A nanobody against a Chloroflexota DUF86 protein

The starting nanobody lies across a helical face of its target, a DUF86 domain-containing protein from a Chloroflexota bacterium. Every structure and outcome here comes from prediction, not from experiment.

Target: MRPRANKYLRDILDATLLISQFADGKSFAEYESDVLLRSAVERQLTILCEAMAQLSVHDQSLAARITDYDAVIGMRIVLVHRYADLDDRRVWSTITLSLPTLIREVTELLEQG

Starting nanobody: QVQLVETGGGLVQAGGSLRLSCAASGNTSSIYEMGWYRQAPGKQRELVAAISKGGTTTYADSVQGRFTISRDNAKNAVYLQMNSLTPEDTAVYFCNAITLNLSLNPHVRRYWGQGTQVTVSS

Modelled complex:
């Protein structure tokens, strides 16, 4: 049992589920035109990416079991420090294509620990 | 509550094919992803293939190009077409479903079928 790593995994999962909730039933056109939705998603992505970074610092081998964990950590930099470089299309691709895998993998890691 | 029933397992010669089917019943509207895992004797259960509600697929490296997962949303069913089978594919295959509750307190649940034996003889 690894209580600190599980906290970070839970934070990742919770943020992921909220993003899924916010984006449910939306198109990219709706996302692109809705400042409130984009702001909510970006906030939860920031939390997700920070929790992934914390997991990686705490237990890199565990973080490496999550698909594209290093790319997720890299997105934190753009979300926090280089927001002018944030690309709505790339964010949308992340939340529509990558979140299913993330939900599955993090859920499995939590069940194992 | 979701119930999963697998069919299609059996004995097949190496190089052969099998098609597994899994039907979901119960609160199926909450199903976010369905998939197949397998467990050989003495080994941990491992992911074989998954397909999300939106159609995104994931495959284990060991089955890429040989297995195809597909989904029939109207029937709440998922299928695994297994081609070019080898003895290393011998395992109990389990259907899996992930449900999301996206209410005020979002949470995830996982459900498993009883498993169906696939045996590939040389």
């Amino acid at each position: 049992m690894r209580p600190r790593a599980n906290k970070y995994l839970r934070d990742i999962l919770d943020a992921t589920l909220l993003i899924s909730q916010f984006a449910d039933g939306k198109s990219f056109a709706e996302y692109e035109s809705d400042v409130l939705l984009r702001s909510a998603v970006e906030r939860q992505l920031t939390i997700l990416c920070e929790a992934m970074a914390q997991l990686s610092v705490h237990d890199q081998s565990l973080a490496a079991r999550i698909t594209d964990y290093d790319a997720v950590i890299g997105m934190r930099i753009v979300l926090v420090h280089r927001y002018a470089d944030l690309d709505d299309r790339r964010v949308w691709s992340t939340i529509t294509l990558s979140l299913p895998t993330l939900i599955r993998e993090v859920t499995e890691l939590l069940e194992q620990g | 509550q979701v119930q999963l029933v697998e069919t299609g397992g059996g004995l097949v010669q190496a190089g052969g094919s099998l098609r597994l089917s899994c039907a979901a019943s119960g609160n199926t509207s909450s199903i976010y992803e369905m998939g197949w895992y397998r467990q050989a004797p003495g080994k941990q259960r491992e992911l074989v293939a998954a397909i999300s509600k939106g159609g995104t697929t994931t495959y284990a490296d060991s089955v890429q190009g040989r297995f195809t997962i597909s989904r029939d949303n109207a029937k709440n069913a998922v299928y695994l077409q297994m081609n070019s089978l080898t003895p290393e594919d011998t395992a109990v295959y389990f259907c899996n479903a992930i449900t999301l509750n996206l209410s005020l307190n979002p949470h995830v649940r996982r459900y498993w079928g009883q498993g169906t034996q696939v045996t590939v003889s040389s």

Numbering runs sequentially along each chain, not by an antibody scheme. The target's R104 is central: binder E33 forms a salt bridge with it, T58 hydrogen-bonds to it, and L47 and I98 pack against it. Binder Y32 and S52 cover target P100, while Y37 and R110 engage target E108. CDR3 reaches over to target L17, S20 and Q21. Each round alters the best nanobody so far, called the reference.

1. A50E puts an acid in CDR2, where the alanine only grazes target R104. The variant scores far below the reference and has no reliable pose. Glutamate beside arginine sounds attractive, but E33 already pairs with that arginine, and there may be no room for another bulky, charged neighbor.

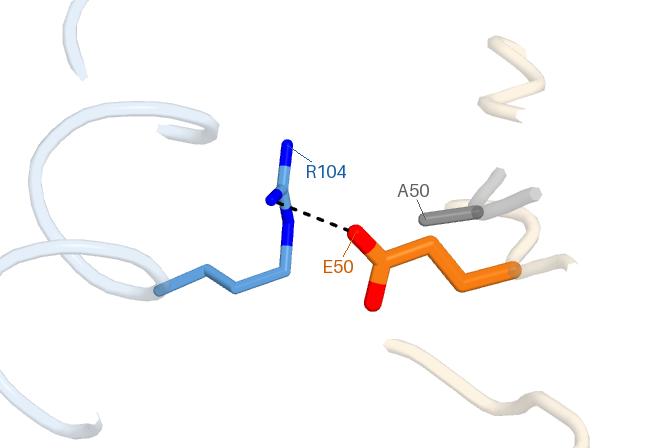
A50E beside target R104, with the old side chain gray, the new one orange and target residues blue. These views use one predicted model apiece and draw its polar contacts as dashes; the text counts only contacts that most of the models share.

2. Y32E and L100F alter the CDR1 tyrosine resting on target P100 and I103 and the CDR3 leucine against target L17. Together they are predicted to destabilize the complex severely, leaving its arrangement uncertain. A carboxylate may suit that nonpolar patch poorly, or the phenyl ring may crowd it.

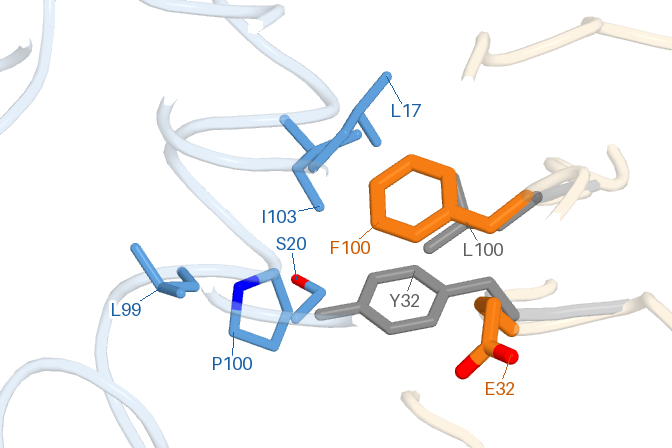
Y32E and L100F overlaid on the reference pose, near target L17, P100 and I103.

3. L102Q and R110L both fall in CDR3. L102 lies on target S20 and Q21, with a backbone hydrogen bond to Q21; R110 forms salt bridges with target E108 and E111. The pair scores far below the reference, without a dependable pose. Leucine cannot pair with those glutamates, a plausible cause, though the glutamine may also contribute.

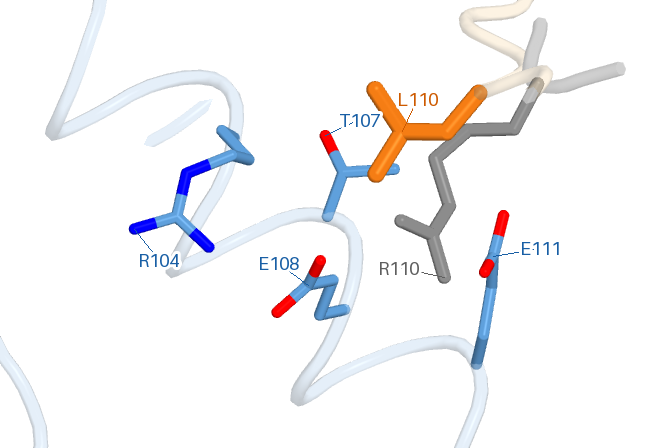
R110L with target R104, T107, E108 and E111.

4. E33N removes the charge that pairs with target R104, while L102F enlarges the side chain on target S20 and Q21. The prediction is for a much less stable complex, with no trustworthy placement. Losing the salt bridge is the natural suspect, but this round cannot separate the changes.

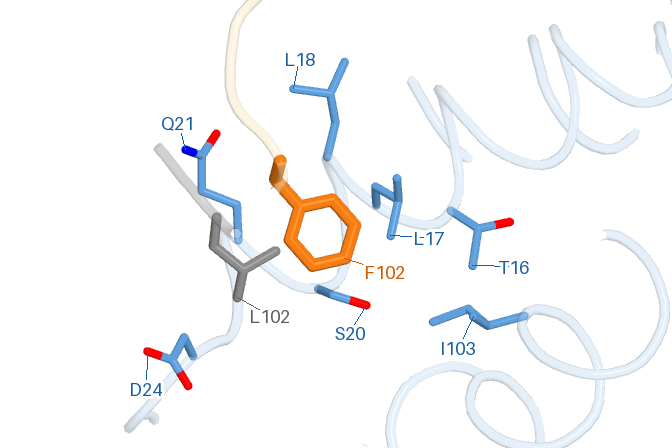
L102F overlaid on the reference pose, near target L17, S20, Q21 and D24.

5. T56V replaces a CDR2 threonine that brushes target T96 and L97, and N105R replaces a CDR3 asparagine with no persistent partner. This design scores above the reference and takes its place. Valine still touches only lightly and arginine finds no steady contact, so the contacts leave the gain unexplained.

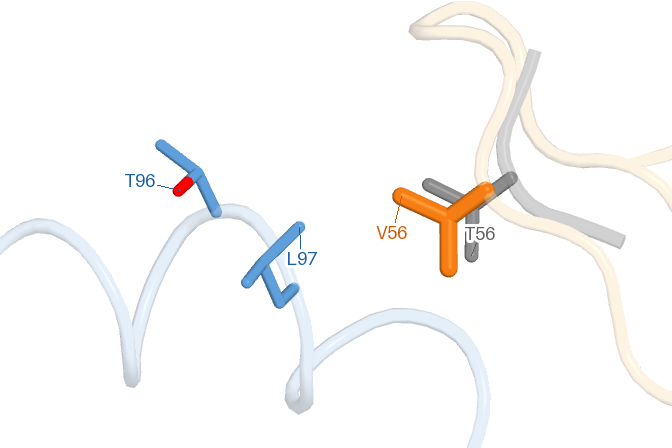
T56V beside target T96 and L97.

6. L102F comes alone, replacing the leucine on target S20 and Q21. It is predicted to stabilize the complex and is carried forward. The ring keeps those contacts and extends to target D24, and the backbone bond to Q21 survives. Broader coverage apparently outweighs losing binder S103's hydrogen bond to Q21 and binder V108's contact with target L17. This also points to E33N as the problem in round 4, albeit on a different background.

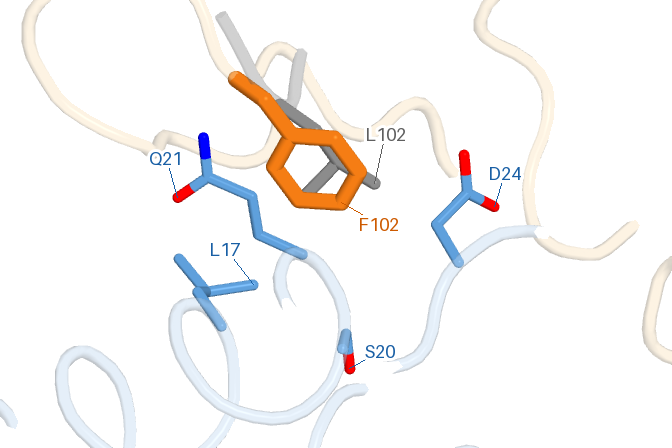
L102F with target L17, S20, Q21 and D24.

7. V56T restores threonine where valine now packs against target L97, and F102V shrinks the ring spanning target S20, Q21 and D24. The result falls far below the reference, and no convincing pose emerges. The starting design tolerated T56, so the likelier explanation is that valine at 102 is too short to cover its site.

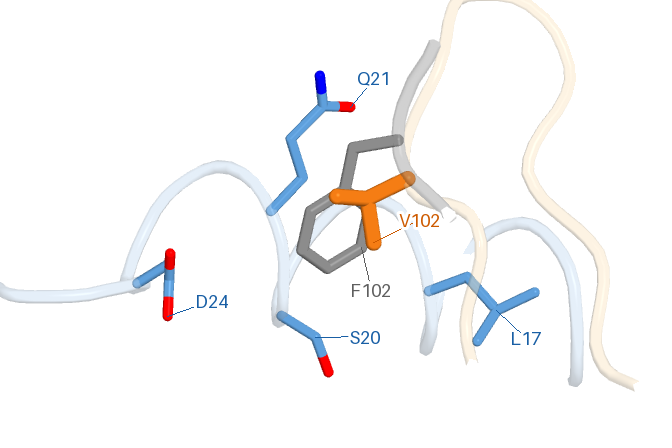
F102V with target L17, S20, Q21 and D24.

8. H107S trims a CDR3 histidine that just skims target L17. It scores level with the reference, which stands. Serine skims L17 too, suggesting that this position carries little. New contacts elsewhere, including a salt bridge from binder R105 to target D14, bring no net gain.

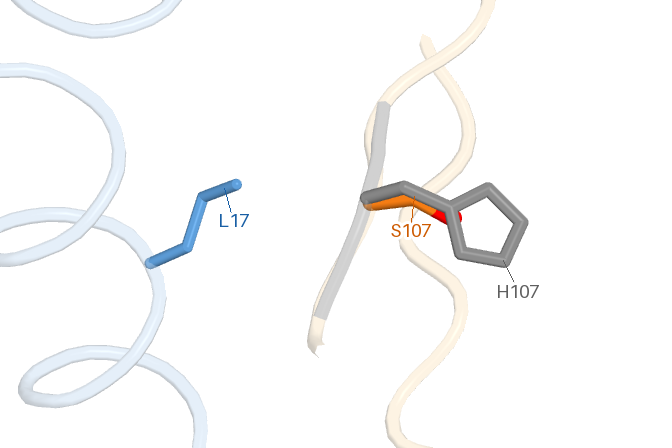
H107S beside target L17.

9. S52A removes a hydroxyl beside target P100, and V108I lengthens a side chain on target L13 and T107. Predicted stability is essentially unchanged, and neither is kept. Alanine still meets P100, so the hydroxyl seems dispensable. Isoleucine trades L13 for target L17, while binder S103 regains its bond to target Q21 and binder L100 loses target I103.

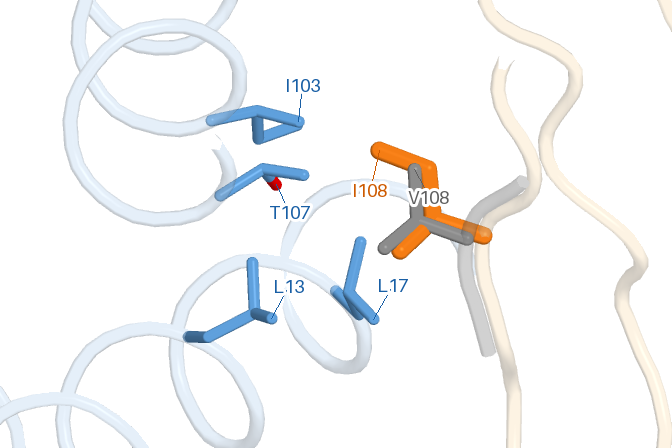
V108I with target L13, L17, I103 and T107.

10. I98N makes a CDR3 residue lying against target R104 polar, and R110Y replaces the arginine paired with target E108 and E111. The combination is predicted to destabilize the complex sharply, and its pose is unresolved. Either could matter: asparagine offers less nonpolar surface to R104's long side chain, and tyrosine offers the glutamates no charge.

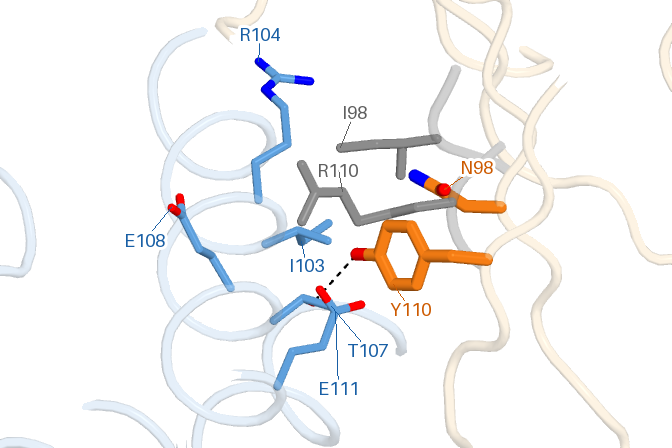
I98N and R110Y with target R104, T107, E108 and E111.

11. P106L replaces the CDR3 proline sitting on target L17 and L18, and R110A cuts back the partner of target E108 and E111. This variant scores far below the reference and cannot be placed with confidence. The salt bridges are again impossible, and losing proline may also loosen the loop.

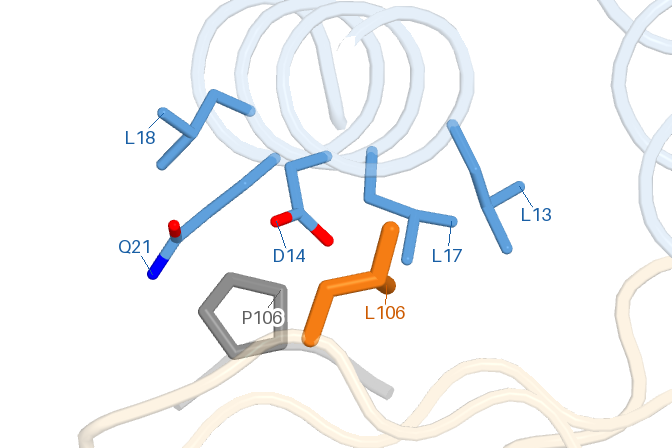
P106L overlaid on the reference pose, near target D14, L17, L18 and Q21.

12. L100Y puts a ring where leucine packs between target L17 and I103, while R110Y takes the charge away from target E108 and E111. A steep drop in predicted stability follows, with no settled pose. Both aromatic replacements at binder position 100 have fared badly, but each had a companion that could explain the loss.

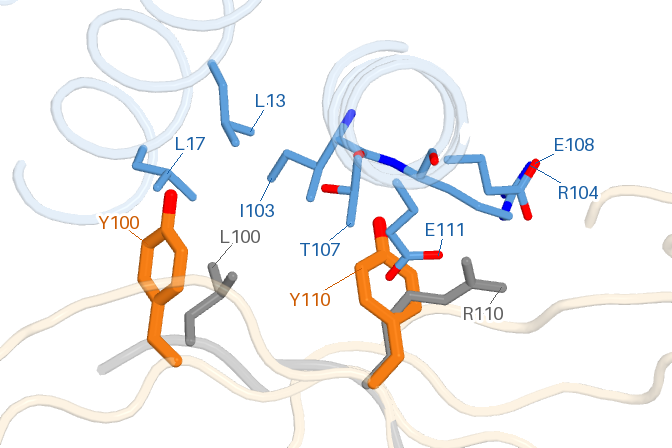
L100Y and R110Y overlaid on the reference pose, near target L17, I103, E108 and E111.

13. T57I in CDR2 and L104G in CDR3 alter residues with no lasting target contact. The pair scores above the reference, and both are kept. Neither new residue engages the target, but their neighbors do: binder V56 adds packing on target P100, and binder R105 forms a salt bridge with target D14. Glycine may let CDR3 turn more easily, or isoleucine may steady CDR2. That salt bridge also appeared without benefit in round 8, so it is unlikely to be the whole explanation.

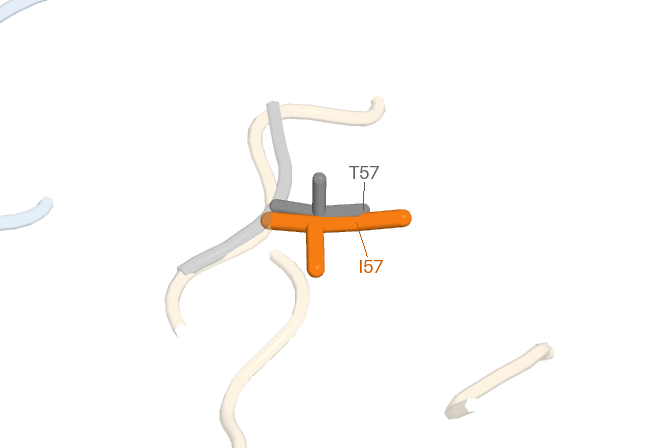
T57I, with no target residue close enough to be drawn.

14. N101S alters a CDR3 residue without a steady partner, and V108A shortens a valine now only lightly touching target L13, L17, I103 and T107. The design scores about even with the reference and is set aside. Serine stays unengaged, and alanine grazes just L17 and T107. Binder F102 gains target L17, but binder Y37 lets go of target E108, binder E33 packs less against target R104, and binder R105 nears the like-charged target R10.

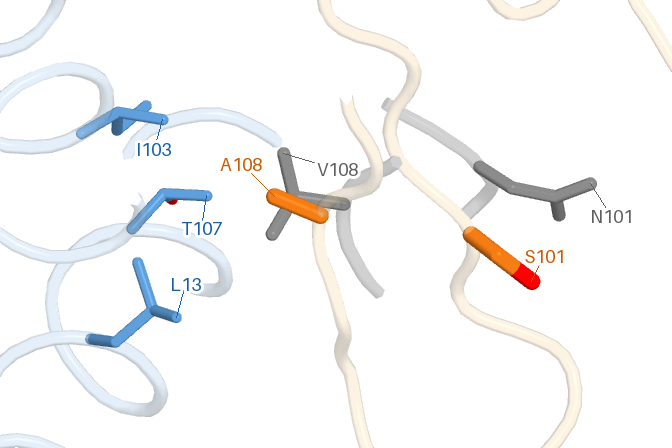
N101S and V108A, with target L13, I103 and T107.

15. V108I enlarges that lightly engaged valine, and R110S shortens the arginine bridging target E108 and E111. They are predicted to destabilize the complex heavily. Isoleucine remains marginal, while serine scarcely reaches E111 and the salt bridges are gone. Since V108I was tolerated in round 9, the missing arginine is the probable cause.

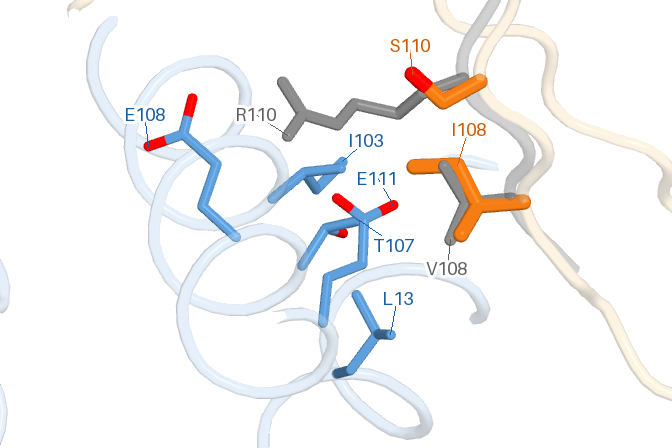
V108I and R110S with target L13, I103, T107, E108 and E111.

16. V108A alone tests the valine's faint contacts around target L13 and T107. Predicted stability holds steady, and the reference is retained. Much as in round 14, binder F102 picks up target L17 while binder Y37 releases target E108, so those shifts do not need N101S and seem to balance out.

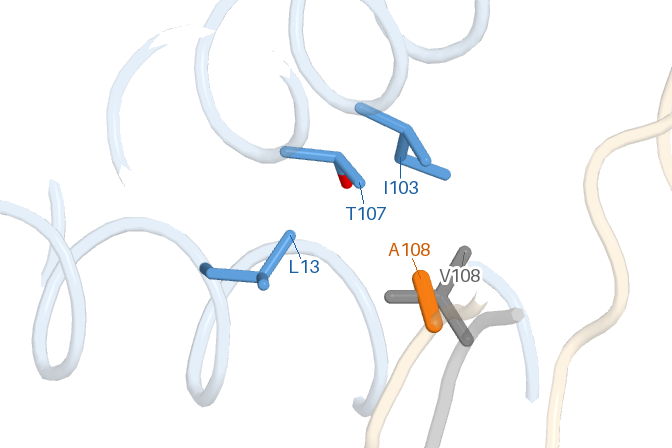
V108A with target L13, I103 and T107.

17. S30G, at a CDR1 serine with no regular target contact, accompanies V108A at the valine skimming target L13 and T107. The variant scores on a par with the reference and is not adopted. Glycine finds no partner, and the same trade of L17 for E108 recurs, so S30G seems to add little.

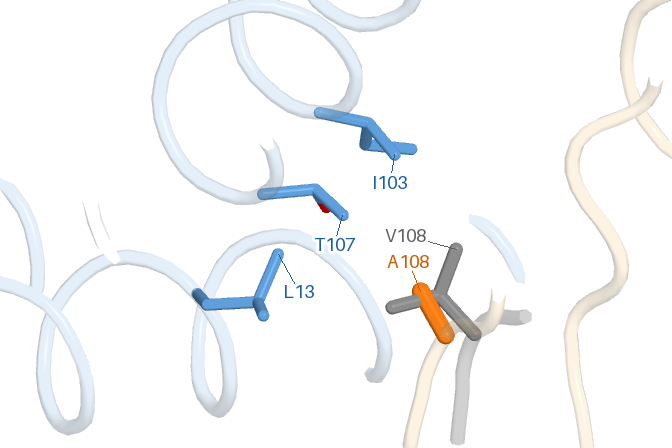
V108A near target L13, I103 and T107.

The best design is the one from round 13, carrying T56V, T57I, L102F, L104G and N105R. It scores far above the start, with a confidently predicted interface.

Final nanobody: QVQLVETGGGLVQAGGSLRLSCAASGNTSSIYEMGWYRQAPGKQRELVAAISKGGVITYADSVQGRFTISRDNAKNAVYLQMNSLTPEDTAVYFCNAITLNFSGRPHVRRYWGQGTQVTVSS

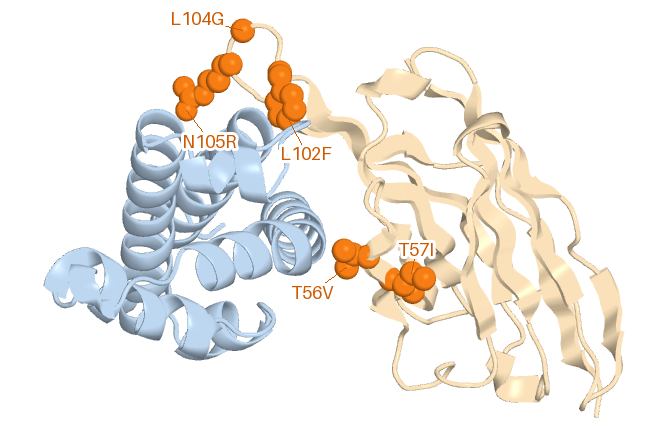
The final complex, with the target pale blue, the binder pale orange and side chains that differ from the start as orange spheres.

The predictions favor a binder that complements this target's charges. Target R104 wants an acid at binder position 33, with L47 and I98 alongside and a hydrogen bond from T58. Target E108 and E111 want arginine at 110: every variant lacking it scores far lower, although each carries another change too. Binder R105 can pair with target D14, with less certain benefit.

Around those charges, the favored design supplies nonpolar cover: binder Y32 and V56 over target L97, P100 and I103, and binder L100 and P106 around target L17. The clearest single gain is phenylalanine at 102, spanning target S20, Q21 and D24. Binder positions 30, 52, 101, 107 and 108 tolerate the modest substitutions tried. The predictions argue against glutamate at 50 and, less directly, against neutralizing E33 or R110, shrinking 102, or putting charge at 32 or a ring at 100.